Notes on a two-helix minibinder against a GNAT-family N-acetyltransferase

The residue that stands out at this site is a glutamate on a strand of the target, with an arginine, its opposite in charge, at the end of a nearby helix. Between and around them lie small, mostly nonpolar residues. The target is a GNAT-family N-acetyltransferase from Alteromonadales, one of a large family of enzymes that move an acetyl group from acetyl-CoA onto other molecules. Nothing here was tested at the bench: the structures and every effect on binding came from a model.

Target sequence: MQTYKEAAIEESDLLTSLVRRAKAHWGYPQEWMEEWKEELTISPSYIASNIVVVLESDKKIVGFFGLELKDGFAYLGHLWIEPSHIGTGLGKLLFAKVCKEALNRGYSTMELVADPNAEGFYRRYGATKIDEVHGSILGTPRVLPRLRLNLKSTNKSLNNDAEKRAF
Starting binder sequence: MVEIKPPSSDNGELTPEDVLELLKNEKEIFISYVEQIKRMAEKNPNLSESDVIELLSLAYLRYIKYTEQDKKLLEQAIKNEKKSKKSR

Modelled complex:
Amino acid sequence: MQTYKEAAIEESDLLTSLVRRAKAHWGYPQEWMEEWKEELTISPSYIASNIVVVLESDKKIVGFFGLELKDGFAYLGHLWIEPSHIGTGLGKLLFAKVCKEALNRGYSTMELVADPNAEGFYRRYGATKIDEVHGSILGTPRVLPRLRLNLKSTNKSLNNDAEKRAF
Amino acid sequence: MVEIKPPSSDNGELTPEDVLELLKNEKEIFISYVEQIKRMAEKNPNLSESDVIELLSLAYLRYIKYTEQDKKLLEQAIKNEKKSKKSR
Repeated sequence: MQTYKEAAIEESDLLTSLVRRAKAHWGYPQEWMEEWKEELTISPSYIASNIVVVLESDKKIVGFFGLELKDGFAYLGHLWIEPSHIGTGLGKLLFAKVCKEALNRGYSTMELVADPNAEGFYRRYGATKIDEVHGSILGTPRVLPRLRLNLKSTNKSLNNDAEKRAF
Repeated sequence: MVEIKPPSSDNGELTPEDVLELLKNEKEIFISYVEQIKRMAEKNPNLSESDVIELLSLAYLRYIKYTEQDKKLLEQAIKNEKKSKKSR
């Protein structure tokens, strides 16, 4: 049974562990994972000040999102699925939920900075690259895409894809 | 733990009743966060008084921000409902 719940502030460490497991799933070097430790932390302050929603399946957290409401657009700060549930469609369900959440709060657009390994997922549902974020990790250059979604058209695309699978 | 109730409508237009439920949910979330912060302070002696005040301030600012957004949504939902009645 799948349910959505507002994240408890006390779940900070549990969500942090999920993020780190999910990031490691892409196969990054261990020294990169160590360098990203703080960046891959979901703090109590983050939960208290943003919309953090967990997806539970059989009373276990299997994913969550962090949605940050800005002036003029929603920002998807986090979208994570437990690695054992990747490929089961839960990522799409969680993404549809966050898009609907932003729509219900009056936003027409959402932006995010994607891991390159996840860019294809967002582009499938209408995300377009609007900028690049340039950085480095332990001396290695790293470029991340900044993506923008039209929430109404993305929500429509997500609904159509679900209906096809149901038939 | 505060469960998020979905809107009663199919993500199209929120009714005034849907938005009133959002307002209730924000109050429940805030109360829950205050209780959680209290428990964290009791369990973690390294959590300073200024850390607790900061978390409470963030929870309160979230409550104010989203309540103001929900009030704007309520105004729009009422306006949309009146339009439907006039178009008859």

The glutamate is target E6 and the arginine is target R105. In the starting model, binder helix 1 ran past target E6, I9 and E10, while helix 2 crossed target P44, S45, S49 and L69. Binder R62 paired with target E6, and binder E26 with target R105. The best design so far is called the incumbent, and each variant was built from it.

The first variant carried E26D+Y33H, both on helix 1. E26 made a salt bridge with target R105; Y33 hydrogen-bonded to target E6 and to the backbone of A7, and lay against I9 and A48. After E26D+Y33H, the binder was predicted to show a gain in affinity over the incumbent, and it became the new incumbent. D26 kept the salt bridge. H33 kept I9 and A48 but lost both hydrogen bonds, so the contacts do not explain the gain, nor which mutation earned it.

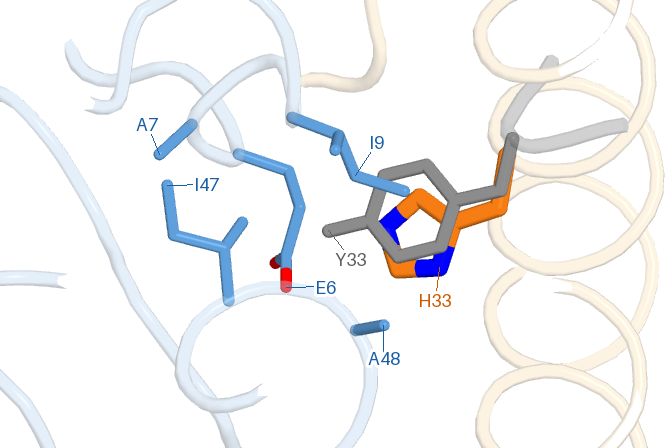
Close-up of Y33H with target E6, A7, I9, I47 and A48; the old side chain is gray, the new one orange and the target's residues blue. These views use one predicted model apiece and draw its polar contacts as dashes; only those that persist from model to model count as bonds in the text.

The next variant was I4P+M40Q. I4, in the N-terminal loop, rested on target V53; M40, on helix 1, covered target I9 and E10. The predicted outcome of I4P+M40Q was a loss of binding to the target, and the incumbent stayed. P4 held no lasting contact, and Q40 kept E10 but not I9. A polar side chain probably suits the nonpolar I9 less well than methionine, though the two mutations were not separated.

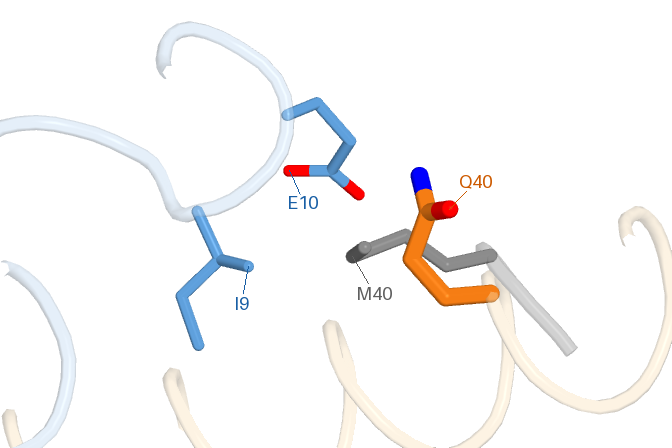
Close-up of M40Q with target I9 and E10.

L22I+L58F followed. L22, on helix 1, grazed target N104 and R105; L58, on helix 2, sat against target S45. In this model, L22I+L58F appeared to leave the binder no better or worse at binding the target, so the incumbent stayed. I22 and F58 touched the same residues as before. Both swaps kept a nonpolar side chain, which may be why so little moved.

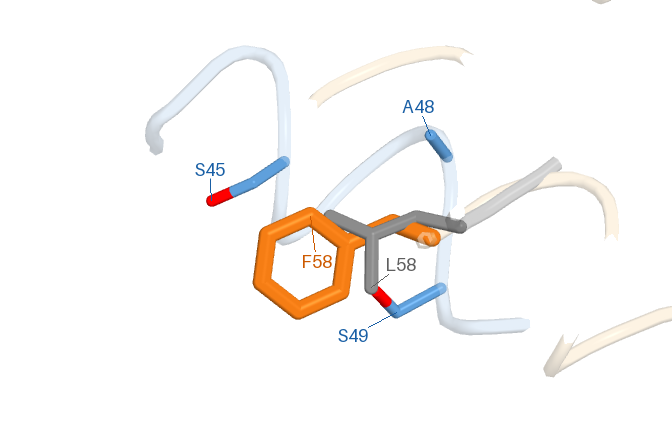
Close-up of L58F with target S45, A48 and S49.

Then came D26S+K65R. D26 held the salt bridge with target R105, and K65, on helix 2, hydrogen-bonded to the backbone of target L69. After D26S+K65R, the binder was predicted to show a loss in affinity relative to the incumbent, which was kept. S26 had no lasting contact, and R65 only skimmed target S49. Uncharged serine cannot pair with an arginine, a likely part of the loss, but the missing bond to L69 may matter as well.

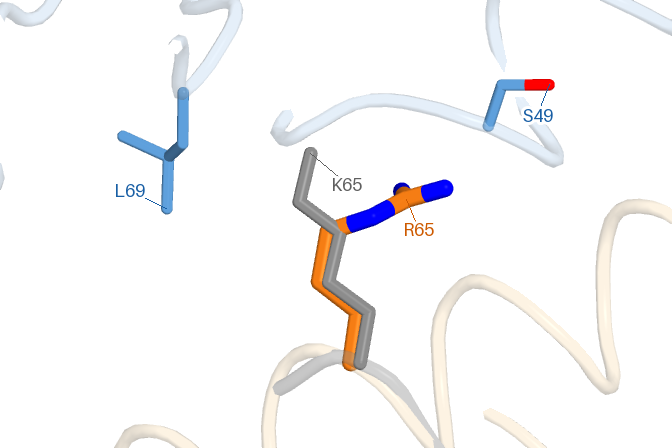
Close-up of K65R with target S49 and L69.

I4L+E54A came next. I4 still rested on target V53, and E54, on helix 2, brushed target S45. The predicted outcome of I4L+E54A was a loss of binding to the target, and the incumbent stayed. Neither L4 nor A54 kept a lasting contact, while M40 gained one with target P44. Leucine is as nonpolar as isoleucine, so the change in shape may have cost the V53 contact; the share due to E54A is unknown.

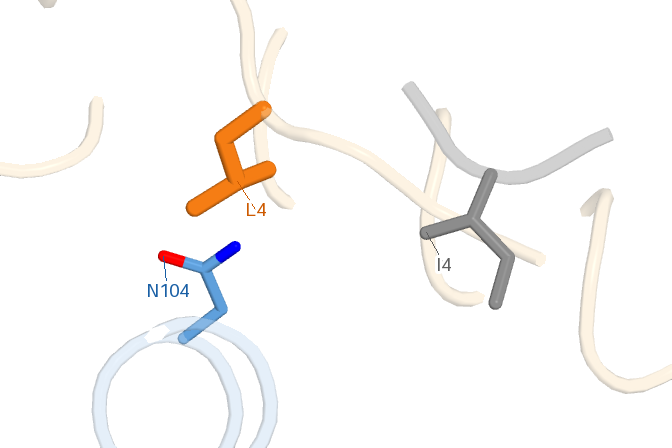
Close-up of I4L with target N104, the old binder laid onto the new pose.

One mutation was made alone: I29V, on helix 1, where I29 lay against target E6. In this model, I29V appeared to leave the binder better at binding the target, and the variant became the incumbent. V29 touched the same glutamate. Valine is slightly smaller, and that may fit better here, but the unchanged contact does not prove it.

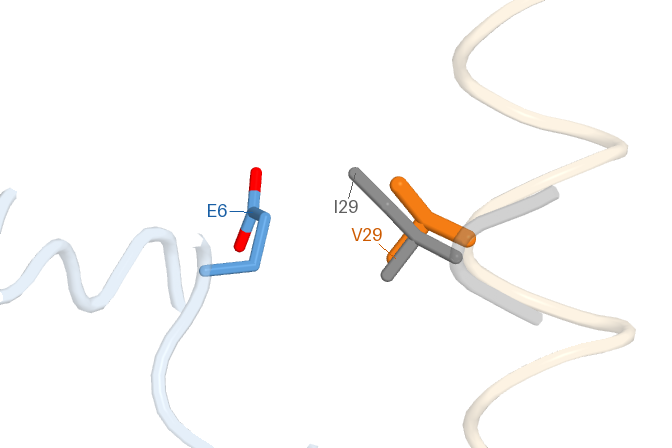
Close-up of I29V with target E6.

N11L+R39K+R62A was tried on that design. N11, in the loop, had no lasting contact; R39, on helix 1, grazed target E10; R62, on helix 2, lay against target S49 with its charge close to that of R105. After N11L+R39K+R62A, the binder was predicted to show a large loss in affinity relative to the incumbent, which stayed. The model could no longer place the binder with confidence, so no new contacts can be read. R62A removed a long, charged side chain from the middle of the interface, a plausible cause, but three mutations came together.

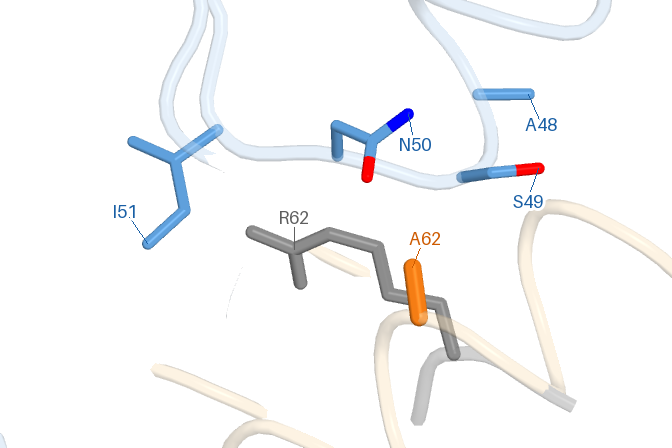
Close-up of R62A with target A48, S49, N50 and I51, the variant laid onto the earlier design's pose.

V29H was also made alone, replacing the valine that lay against target E6. The predicted outcome of V29H was a large loss of binding to the target, and the incumbent stayed. H29 still lay against E6 and even gained a hydrogen bond to it. Histidine is larger and more polar than valine, and this spot probably tolerates neither change well; the added bond evidently did not make up for it.

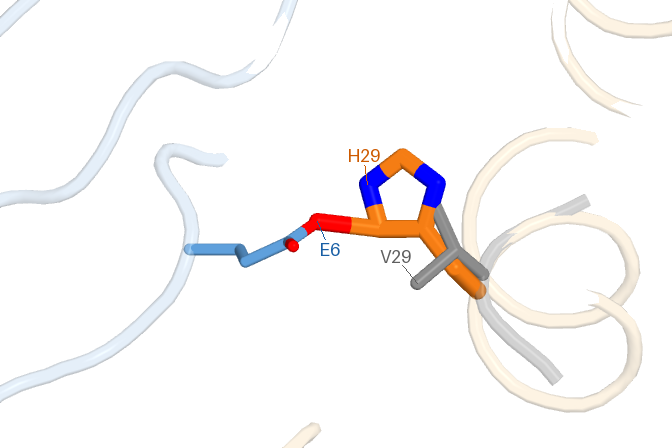
Close-up of V29H with target E6.

L14I+L58Q+L73Q changed three leucines. L14, in the loop, lay against target N104; L58 against target S45; L73, on helix 2, against target R105. In this model, L14I+L58Q+L73Q appeared to leave the binder worse at binding the target, and the incumbent stayed. I14 kept N104, Q58 added a hydrogen bond to S45, and Q73 traded R105 for a hydrogen bond to the backbone of N104. Glutamine gives up nonpolar surface, which these new bonds may not have repaid.

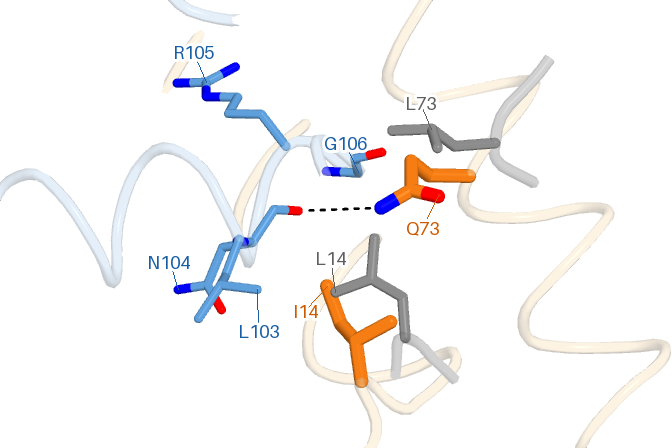
Close-up of L73Q and L14I with target L103, N104, R105 and G106.

R39S+Q69E+D70R followed. R39 grazed target E10, Q69 hydrogen-bonded to target Y107, and D70 brushed target R105; the last two are on helix 2. After R39S+Q69E+D70R, the binder was predicted to show a loss in affinity relative to the incumbent, which stayed. S39 hydrogen-bonded to E10, and E69 kept its bond to Y107. R70 lay against R105 and hydrogen-bonded to the backbone of N104, but two positive charges now sat close together, and their repulsion may have outweighed the new contacts.

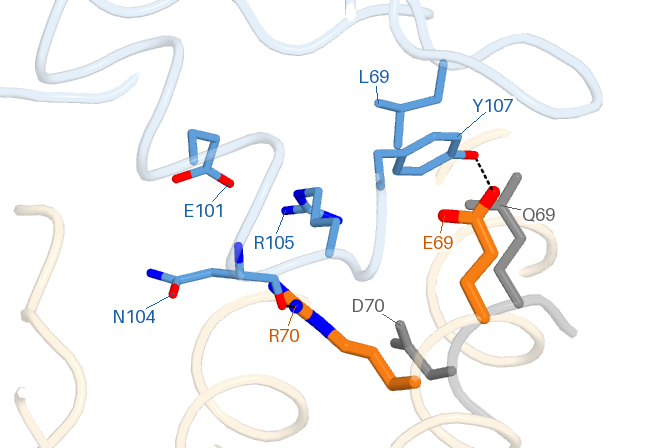
Close-up of D70R and Q69E with target L69, E101, N104, R105 and Y107.

In N11Q+L22E+D26R, N11 began with no lasting contact, L22 grazed target N104 and R105, and D26 held its salt bridge with R105. The predicted outcome of N11Q+L22E+D26R was a loss of binding to the target, and the incumbent stayed. Q11 brushed target K100, E22 touched nothing lasting, and R26 placed a positive charge near R105. Swapping attraction for repulsion there is the likeliest cause, though not an isolated one.

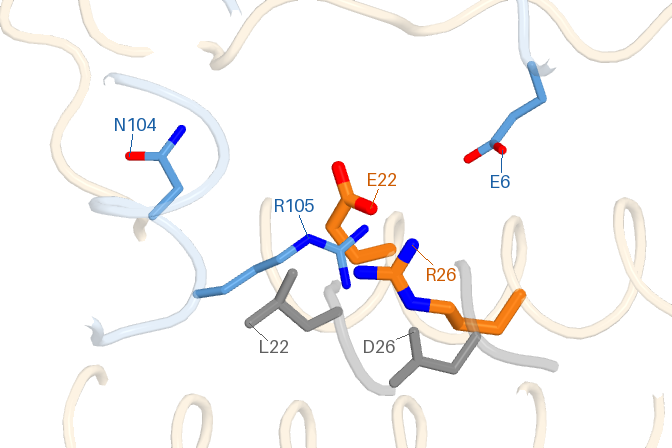
Close-up of D26R and L22E with target E6, N104 and R105.

L14S+R39G was next. L14 lay against target N104, and R39 grazed target E10. In this model, L14S+R39G appeared to leave the binder no better or worse at binding the target, so the incumbent stayed. S14 hydrogen-bonded to the backbone of N104, while G39 touched nothing lasting. The new polar contact may have made up for the lost nonpolar one.

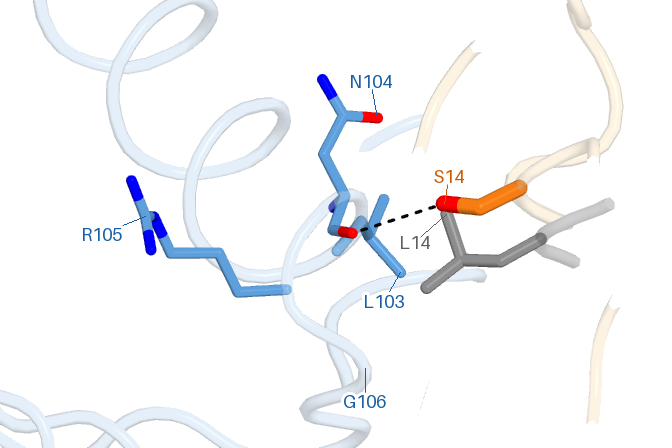
Close-up of L14S with target L103, N104, R105 and G106.

Y66H+D70N+S84R changed three positions on helix 2. Y66 covered target I51, L69 and R105; D70 brushed R105; S84 lay clear of the target. After Y66H+D70N+S84R, the binder was predicted to show a gain in affinity over the incumbent, and it became the new incumbent. H66 kept I51 and L69 but left R105, N70 still brushed R105, and R84 touched nothing. Elsewhere, H33 gained a hydrogen bond to the backbone of target A7, and R62 formed a salt bridge with E6. That pairing of opposite charges may have helped, but no single mutation can take the credit.

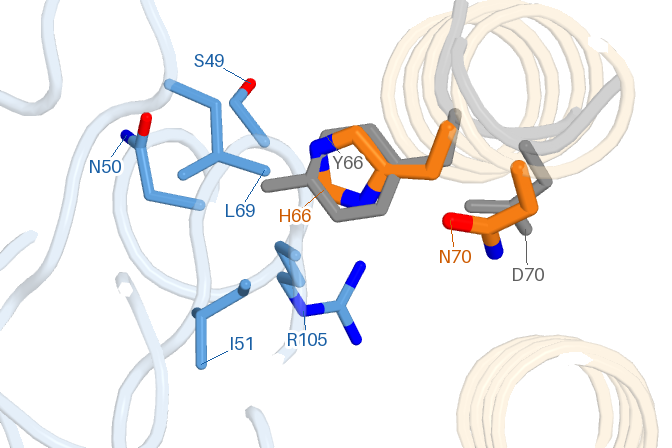
Close-up of Y66H and D70N with target S49, N50, I51, L69 and R105.

S8A+D10E+N11D came next, all in the N-terminal loop and none in lasting contact with the target. The predicted outcome of S8A+D10E+N11D was no real change in binding to the target, and the incumbent stayed. E10 merely brushed target K100; A8 and D11 touched nothing. Residues this far from the target probably have little to offer it.

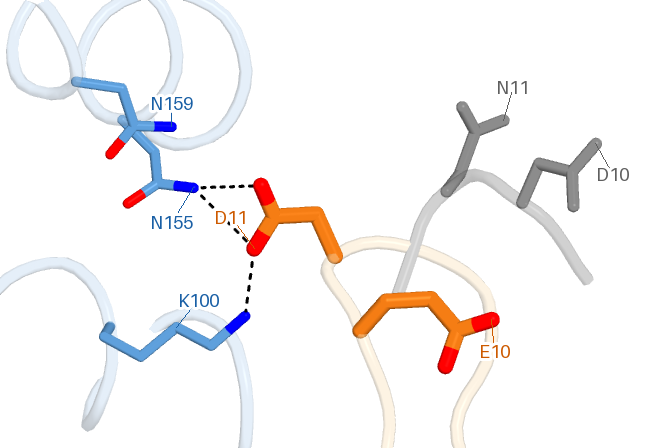
Close-up of N11D and D10E with target K100, N155 and N159, the old binder laid onto the new pose.

S9N+Q69I paired a loop position free of the target with Q69, which hydrogen-bonded to target Y107. In this model, S9N+Q69I appeared to leave the binder no better or worse at binding the target, so the incumbent stayed. N9 remained free, and I69 lay against target L69. A nonpolar contact seems to have replaced a polar one at about equal value.

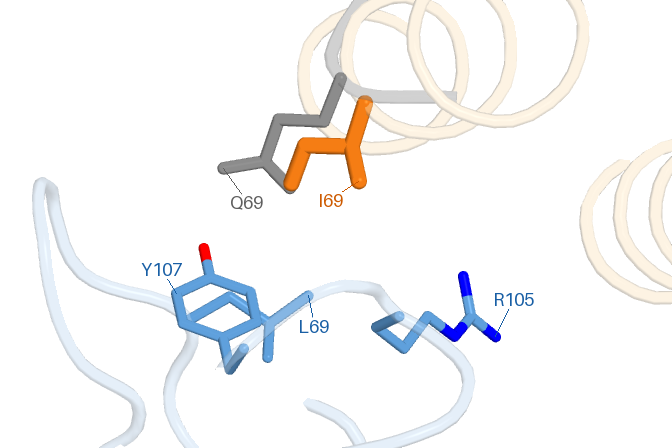
Close-up of Q69I with target L69, R105 and Y107.

M1Q+P6D altered two loop residues that had no lasting contact. After M1Q+P6D, the binder was predicted to show parity in affinity with the incumbent, which stayed. Q1 lay against target K5 and hydrogen-bonded to E11 and to the backbone of E6; D6 made a salt bridge with target K97. R62, however, lost its hydrogen bond to the backbone of target I47. Why so many new contacts brought no gain is not clear from the contacts.

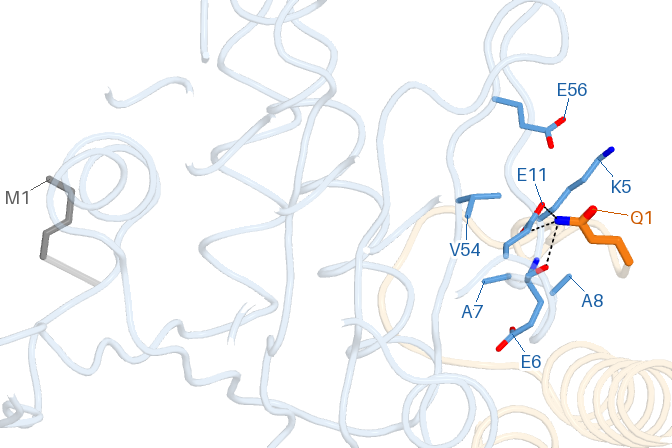
Close-up of M1Q with target K5, E6, A7, A8, E11, V54 and E56, the old binder laid onto the new pose.

The overall best was therefore the design carrying E26D+I29V+Y33H+Y66H+D70N+S84R, predicted to bind far better than the start.

Final binder sequence: MVEIKPPSSDNGELTPEDVLELLKNDKEVFISHVEQIKRMAEKNPNLSESDVIELLSLAYLRYIKHTEQNKKLLEQAIKNEKKRKKSR

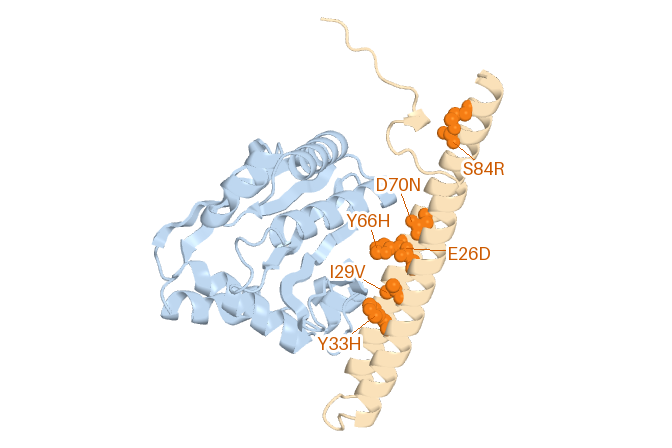
The whole final complex, target pale blue and binder pale orange, with the side chains that differ from the start shown as orange spheres.

The predictions favor a binder that answers the charges of this site and keeps its nonpolar contacts. The clearest evidence is at position 29, beside target E6, where single mutations favored valine over isoleucine and strongly disfavored histidine. Position 26 wants an acid facing target R105: aspartate and glutamate both made the salt bridge, while serine and arginine each came with a loss. Arginine at 70, also near R105, is best avoided for the same reason. Position 62 appears to want arginine, for target E6 and the backbone around N50, though its removal was tested only in company.

Nonpolar side chains look safest at 4, 40, 58 and 73; at 4, isoleucine seems preferable to leucine or proline. Lysine at 65 keeps a bond to the backbone of target L69 that arginine lost. Histidine at 33 and 66 came with gains, but always alongside other mutations. Positions 14 and 69 accepted both polar and nonpolar side chains in at least one neutral variant, and glycine at 39 was tolerated too. The loop from 8 to 11 offered little, and extra polar contacts at 1 and 6 brought no predicted gain, so a new contact alone is a poor guide to a better binder.